# Reading a minibinder interface on YbgC

The binder covers a patch of the bacterial acyl-CoA thioesterase YbgC made of several strands and two neighbouring loops, one bearing threonines and alanines, the other a proline between arginines. It is a helical minibinder of 89 residues.

Target sequence: MNAETDRFLAVTLDVRVSTYDIDYAGHVSNISYFRWLEDMRLKILEEYFPLDELMQEGYMPILAGSQIKYKRAIRLFDKPKGEMWISDITAATMTFTGRFLVNGEVCTEASHQGLFISSTTARPCRLPPRIVEAYKTWQEKK

Starting binder: SAMEYYEKAMEALESGDEEKFKEMLQKMLEIAGNSEDPEDQLEILLDLFALLLKMKENGYDPEQIQQLGQIIMNFLPDYAEDVQAIINQ

All structures and binding changes here are computed by a model, and none is measured in the lab. Each variant is built from and compared with the incumbent, the best design so far. Residues belong to the binder unless marked as the target's.

## The two target loops

Is binding gained or reduced with E39N and D82E? Glu39 forms a salt bridge with target Arg126, while Asp82 hydrogen-bonds to target Thr90 and the backbone of Ala91 and Ala92.

Prediction: Greatly reduced, with no reliable placement of the binder. Losing a charge pair could be responsible, as could lengthening a closely fitted side chain.

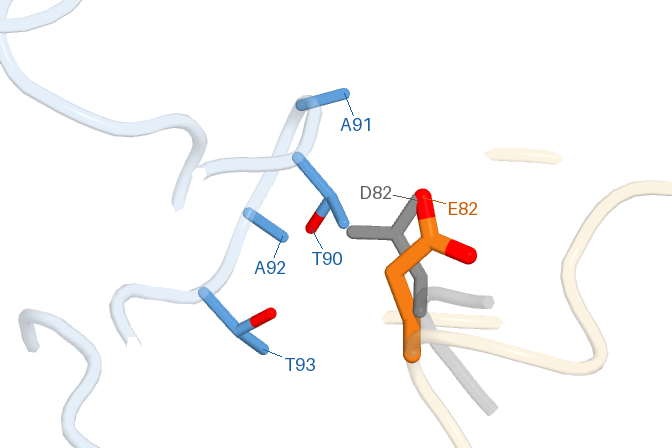
D82E beside target Thr90, Ala91 and Ala92, with the old side chain gray, the new one orange and target residues blue. In every panel, a dashed line is a polar contact in that particular model; the text goes by what most predictions agree on, which may be fewer bonds.

Do M3E, L42F and F75Y make the binder less sticky? Met3 rests against target Arg123, Leu42 against target Ala91 and Arg126, and Phe75 has no lasting partner.

Prediction: No, stickier, and this becomes the incumbent. Glu3 forms a salt bridge with target Arg123, Phe42 additionally reaches target Ala92, and Tyr75 stays uninvolved. Charge pairing and broader packing may both help.

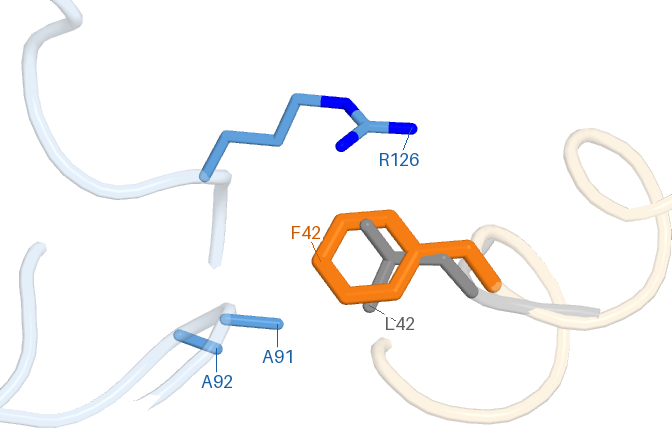
L42F with target Ala91, Ala92 and Arg126.

Do Y79V and A85V do anything to binding? Tyr79 lies against target Ala91, and Ala85 against target Thr93 and Gln113.

Prediction: Yes, they weaken it sharply, leaving the complex uncertain. Valine may be too short at 79 or, being branched near the backbone, awkward in the helix at 85.

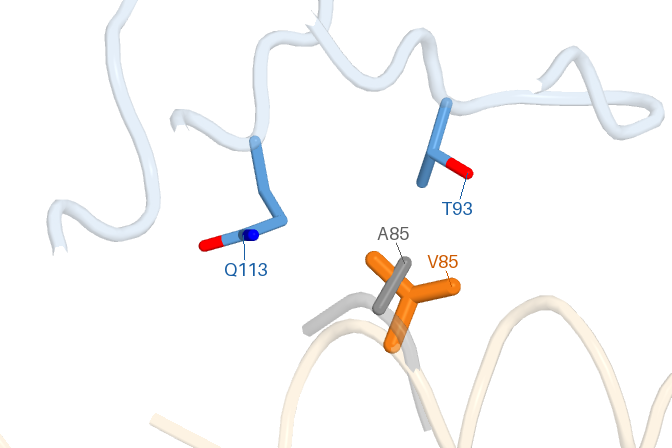
A85V with target Thr93 and Gln113.

Does the variant with Y6A and E39Q bind better or worse? Tyr6 leans on target Arg123, and Glu39 pairs with target Arg126.

Prediction: Much worse. Ala6 loses contact, Gln39 only grazes its arginine, and Phe42 and Tyr79 lose packing against target Ala92 and Ala91. Loosening both arginines together probably unsettles the interface.

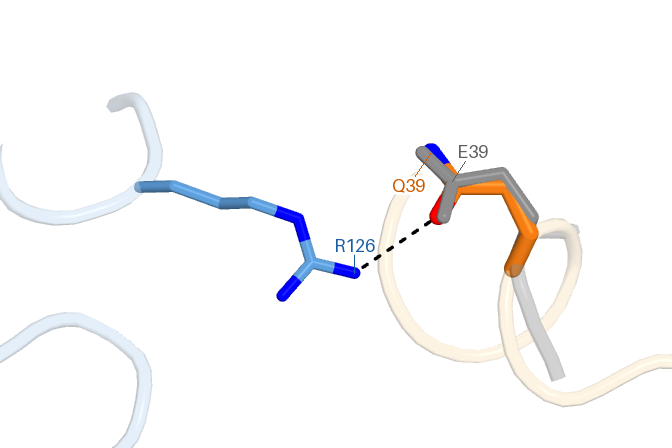
E39Q with target Arg126.

Do E39Q, L46E and Y79K make a weaker binder? Besides the Glu39 salt bridge, they replace Leu46, against target Pro124 and Cys125, and Tyr79, against target Ala91.

Prediction: Yes, far weaker, with no dependable arrangement. Burying charges against nonpolar surface is a plausible cost, on top of neutralizing Glu39.

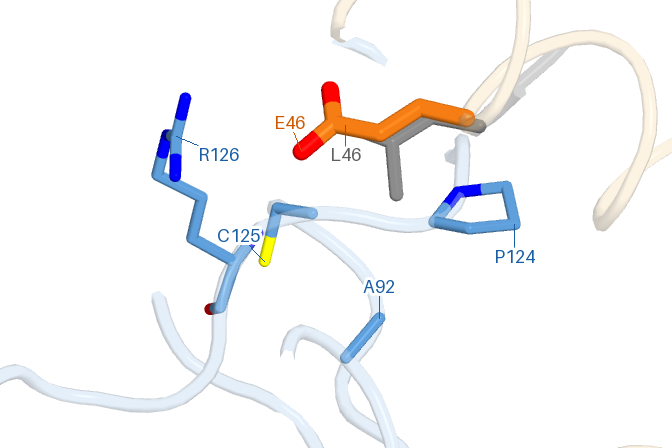
L46E, laid onto the earlier design's pose, with target Pro124, Cys125 and Arg126.

## Around target Asp88 and Arg123

Is binding gained or reduced with E81K and A85K? Glu81 sits near the like charge of target Asp88, and Ala85 touches target Thr93 and Gln113.

Prediction: Gained, giving a new incumbent. Both lysines form salt bridges with target Asp88 and touch target Thr90. Lys85 also keeps alanine's partners and hydrogen-bonds to target Thr95. Turning repulsion into attraction likely helps, though neither substitution is tested alone.

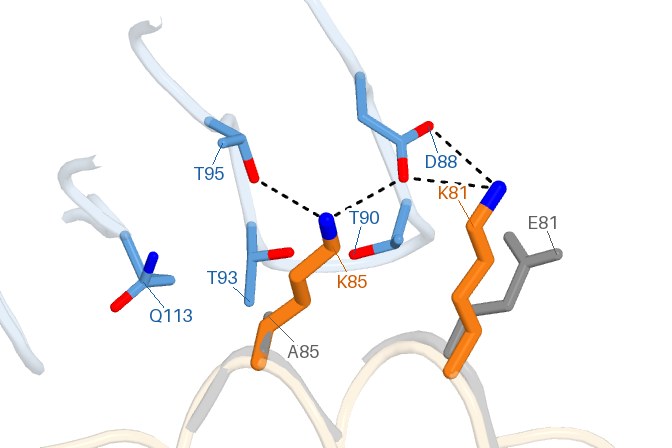
A85K and E81K with target Asp88, Thr90, Thr93, Thr95 and Gln113.

With D47Y and Y79R, does the binder become less sticky? Asp47 forms a salt bridge with target Arg123, and Tyr79 covers target Ala91.

Prediction: Yes, much less. Tyr47 merely rests on the arginine, which also loses its bridge to Glu3. Arg79 hardly reaches target Ala91, whose backbone bond to Asp82 disappears. An added hydrogen bond from Lys85 to target Thr93 apparently cannot compensate.

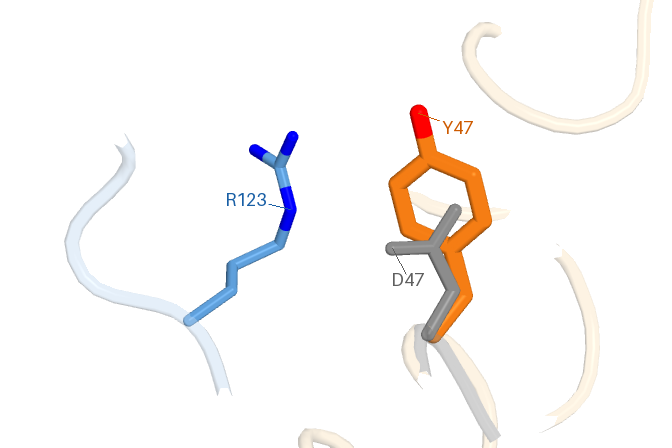
D47Y with target Arg123.

## The middle of helix 3

Do L53I and K56F affect binding at all? Leu53 nestles against target Ala64 and Leu115, and Lys56 hydrogen-bonds to the backbone of target Ala64.

Prediction: Yes, they weaken it greatly. Ile53 makes only glancing contacts, Phe56 has no steady partner, and Ile86 loses target Leu115. Phenylalanine cannot donate lysine's hydrogen bond, and leucine's shape may matter too.

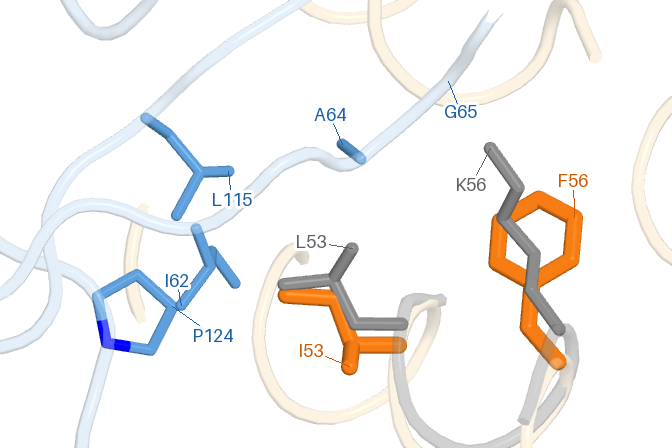
L53I and K56F with target Ile62, Ala64 and Leu115.

Is the variant with A50W and K81S a better or worse binder? Ala50 touches target Pro124, while Lys81 engages target Asp88 and Thr90.

Prediction: Worse. Trp50 keeps the proline and adds target Ile117, but Phe49 loses target Pro124 and Ile86 loses target Leu115. Ser81 forfeits the salt bridge. The large ring may push its neighbours off the surface.

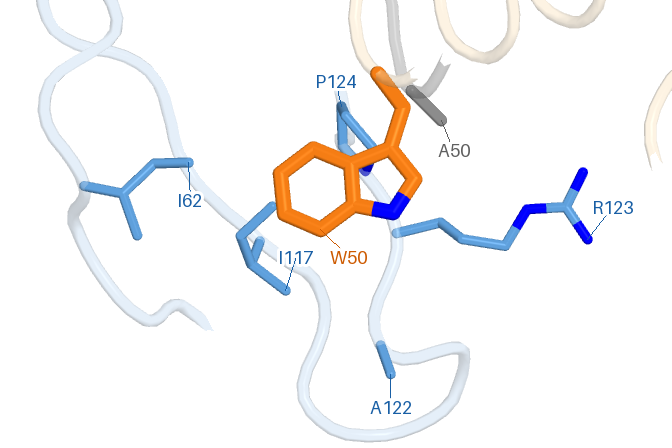
A50W with target Ile117 and Pro124.

## Helix 5 and the binder's tail

Do K81A and D82Q weaken the binder? Lys81 pairs with target Asp88, and Asp82 grips the target's Thr90–Ala92 loop.

Prediction: Yes, greatly. Ala81 falls out of contact, Gln82 touches target Thr90 without aspartate's hydrogen bonds, and Lys85 loses target Thr93 and Thr95. Helix 5 seems to lose its anchoring.

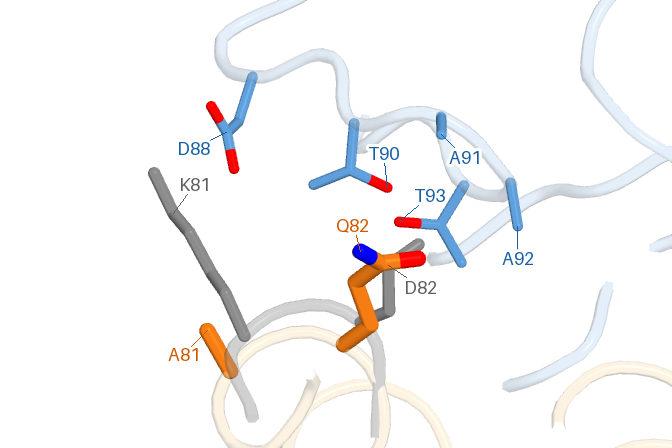
D82Q and K81A with target Asp88, Thr90, Ala91 and Ala92.

Is binding gained or reduced with D82Q and Q89N? Asp82 holds that same loop, whereas Gln89 only brushes target Gly65, Ser66 and Gln67.

Prediction: Severely reduced, with no trustworthy pose. Since Gln89 contributes little contact and Lys81 is retained, suspicion falls on losing Asp82.

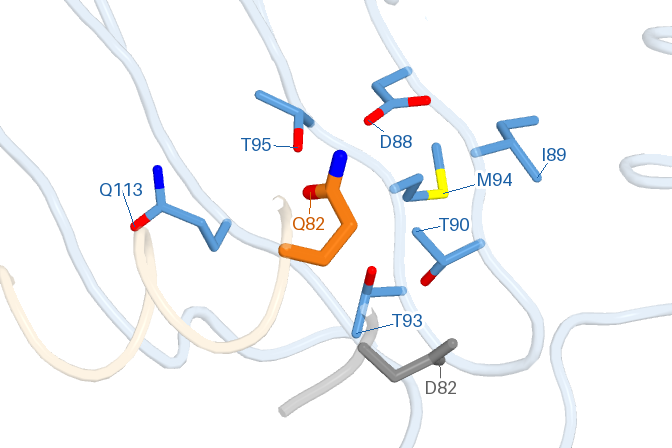
D82Q, laid onto the earlier design's pose, with target Asp88, Thr90 and Thr93.

Do E7Q and I86V leave the binder less sticky? Glu7 has no steady partner, and Ile86 sits against target Thr93 and Leu115.

Prediction: No, stickier, and both are carried forward. Gln7 skims target Arg123, and Val86 lightly touches target Ala64, Thr93 and Leu115. Asn88 now meets target Gln113, and Gln89 forms a backbone-to-backbone hydrogen bond with target Ser66. The smaller valine may let the tail settle closer.

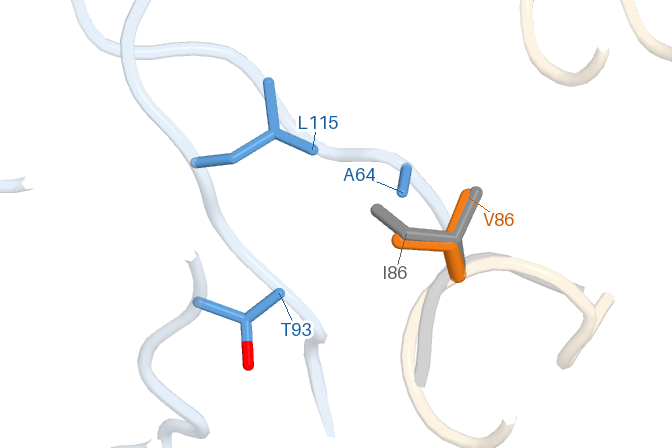
I86V with target Ala64, Thr93 and Leu115.

Do A50L and V86I change binding? Ala50 lies against target Pro124, and Val86 skims target Ala64, Thr93 and Leu115.

Prediction: Yes, they weaken it sharply, and the binder's position becomes uncertain. Earlier incumbents accommodate Ile86, so crowding at 50 is the likelier cause.

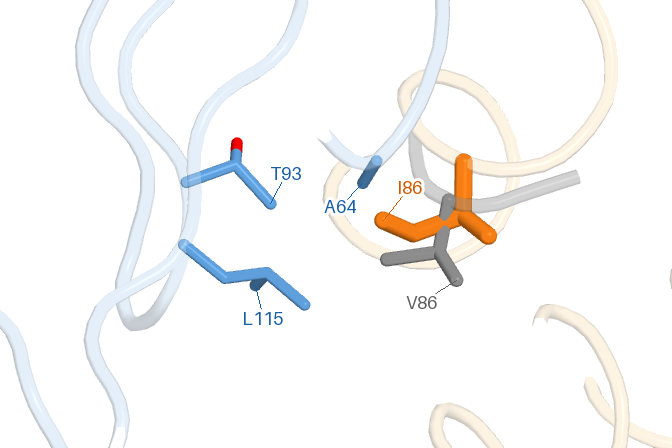
V86I with target Ala64, Thr93 and Leu115.

Does the variant with D82M and K85A bind better or worse? Asp82 bonds to the target's Thr90–Ala92 loop, and Lys85 to target Asp88 and Thr95.

Prediction: Far worse. Met82 lands on target Ala64, Thr93, Gln113 and Leu115, Ala85 makes only faint contacts, and Tyr79 and the tail lose their holds. Without its polar anchors, the helix appears to slide.

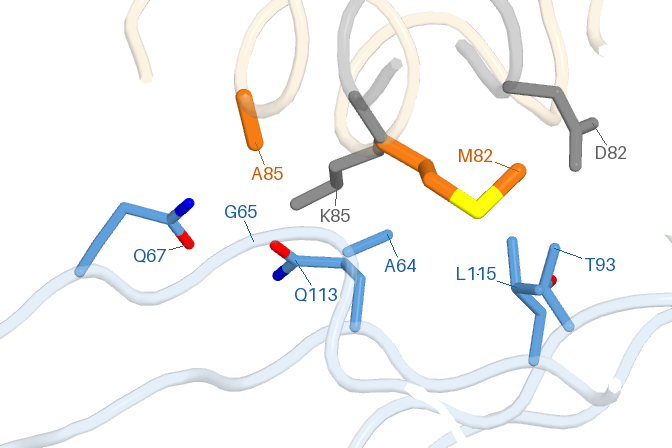
D82M and K85A, with the old binder laid onto the new pose, near target Ala64, Thr93, Gln113 and Leu115.

## Across the arginine loop and the strands

Do F42Q, D47Q and K56Y make a weaker binder? Phe42 covers target Ala91, Ala92 and Arg126, Asp47 pairs with target Arg123, and Lys56 bonds to the backbone of target Ala64.

Prediction: Yes, much weaker, with no convincing complex. Nonpolar packing, a salt bridge and a hydrogen bond are all at stake, so the blame cannot be assigned.

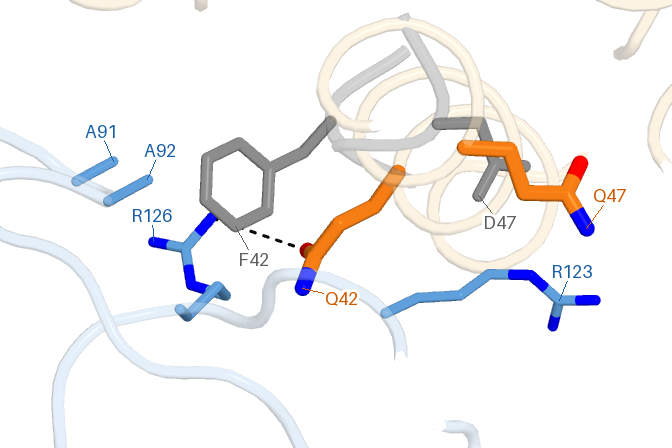
F42Q and D47Q with target Ala91, Ala92, Arg123 and Arg126.

Is binding gained or reduced with E3Y, K85E and N88E? Glu3 pairs with target Arg123, Lys85 pairs with target Asp88, and Asn88 touches target Gln113.

Prediction: Greatly reduced. Tyr3 and Glu88 keep their positions' partners, but both salt bridges vanish, as does the Gln89 backbone bond. Glu85 still hydrogen-bonds to target Thr95, yet probably repels target Asp88.

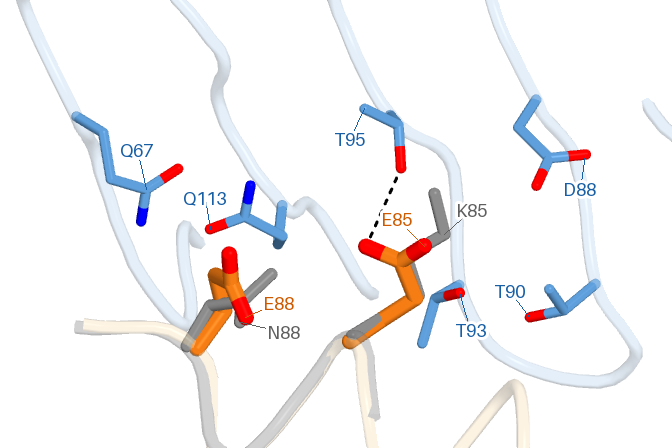
K85E and N88E with target Asp88, Thr95 and Gln113.

With F42I and Q89E, is the binder less sticky? Phe42 spans target Ala91, Ala92 and Arg126, and Gln89 bonds to the backbone of target Ser66.

Prediction: No, about equally sticky, so the incumbent stays. Ile42 retains only the arginine, Glu89 loses the backbone bond, and Asn88 leaves target Gln113. These losses do not explain the tie, but may simply be affordable.

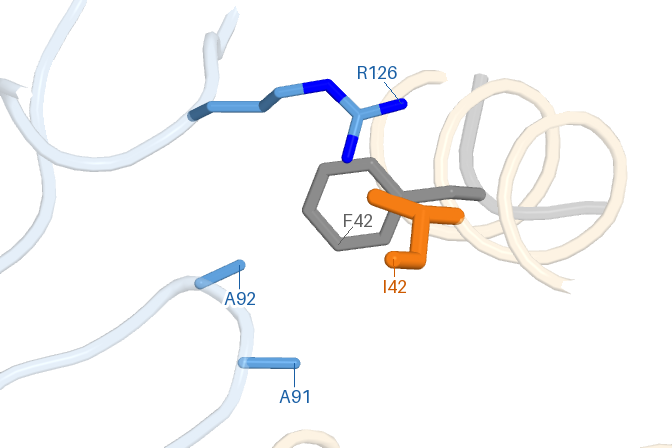
F42I with target Ala91, Ala92 and Arg126.

Do L46I and N88S do anything to binding? Leu46 meets target Pro124 and Cys125, and Asn88 meets target Gln113.

Prediction: Not really, and the incumbent remains. Ser88 keeps its partner, while Ile46 holds only target Pro124, which Ala50 no longer touches. Keeping a similar nonpolar side chain at 46 seems sufficient.

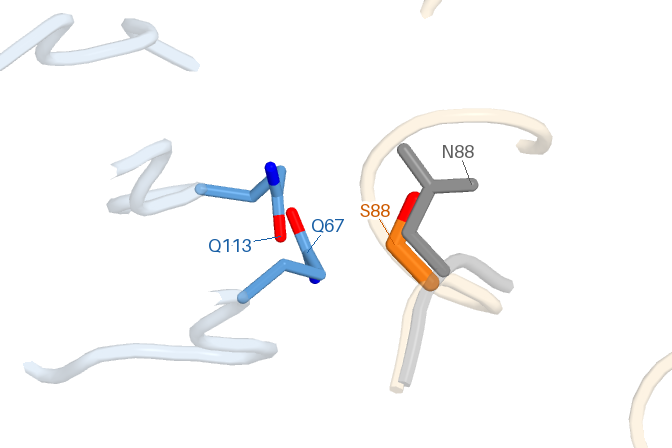
N88S with target Gln67 and Gln113.

## What the target wants

The best design carries M3E, E7Q, L42F, F75Y, E81K, A85K and I86V. It is predicted to bind far better than the start, with a confidently modelled interface.

Final binder: SAEEYYQKAMEALESGDEEKFKEMLQKMLEIAGNSEDPEDQFEILLDLFALLLKMKENGYDPEQIQQLGQIIMNYLPDYAKDVQKVINQ

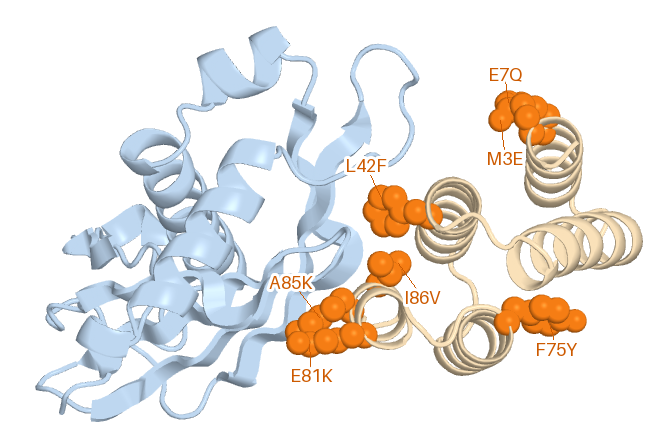
The final complex, with the target pale blue, the binder pale orange and side chains that differ from the start as orange spheres.

Because substitutions come in groups, each position's role is an inference. The predictions favor matched charges: Glu3 and Asp47 for target Arg123, Glu39 for target Arg126, and lysines at 81 and 85 for target Asp88. They particularly favor Asp82, whose short carboxylate fits the target's Thr90–Ala92 loop; every variant replacing it fares far worse.

Between these anchors, they favor nonpolar side chains at 42 and 46, Phe49 and a small Ala50 against target Pro124, Leu53 against target Ala64 and Leu115, and a compact Val86. Tyr6, Tyr79 and the hydrogen-bond donor Lys56 are worth keeping, while the tail at 88 and 89 looks more forgiving. They disfavor bulk at 50, charge at 46 or 79, acids facing target Asp88, and trading salt bridges for aromatic packing.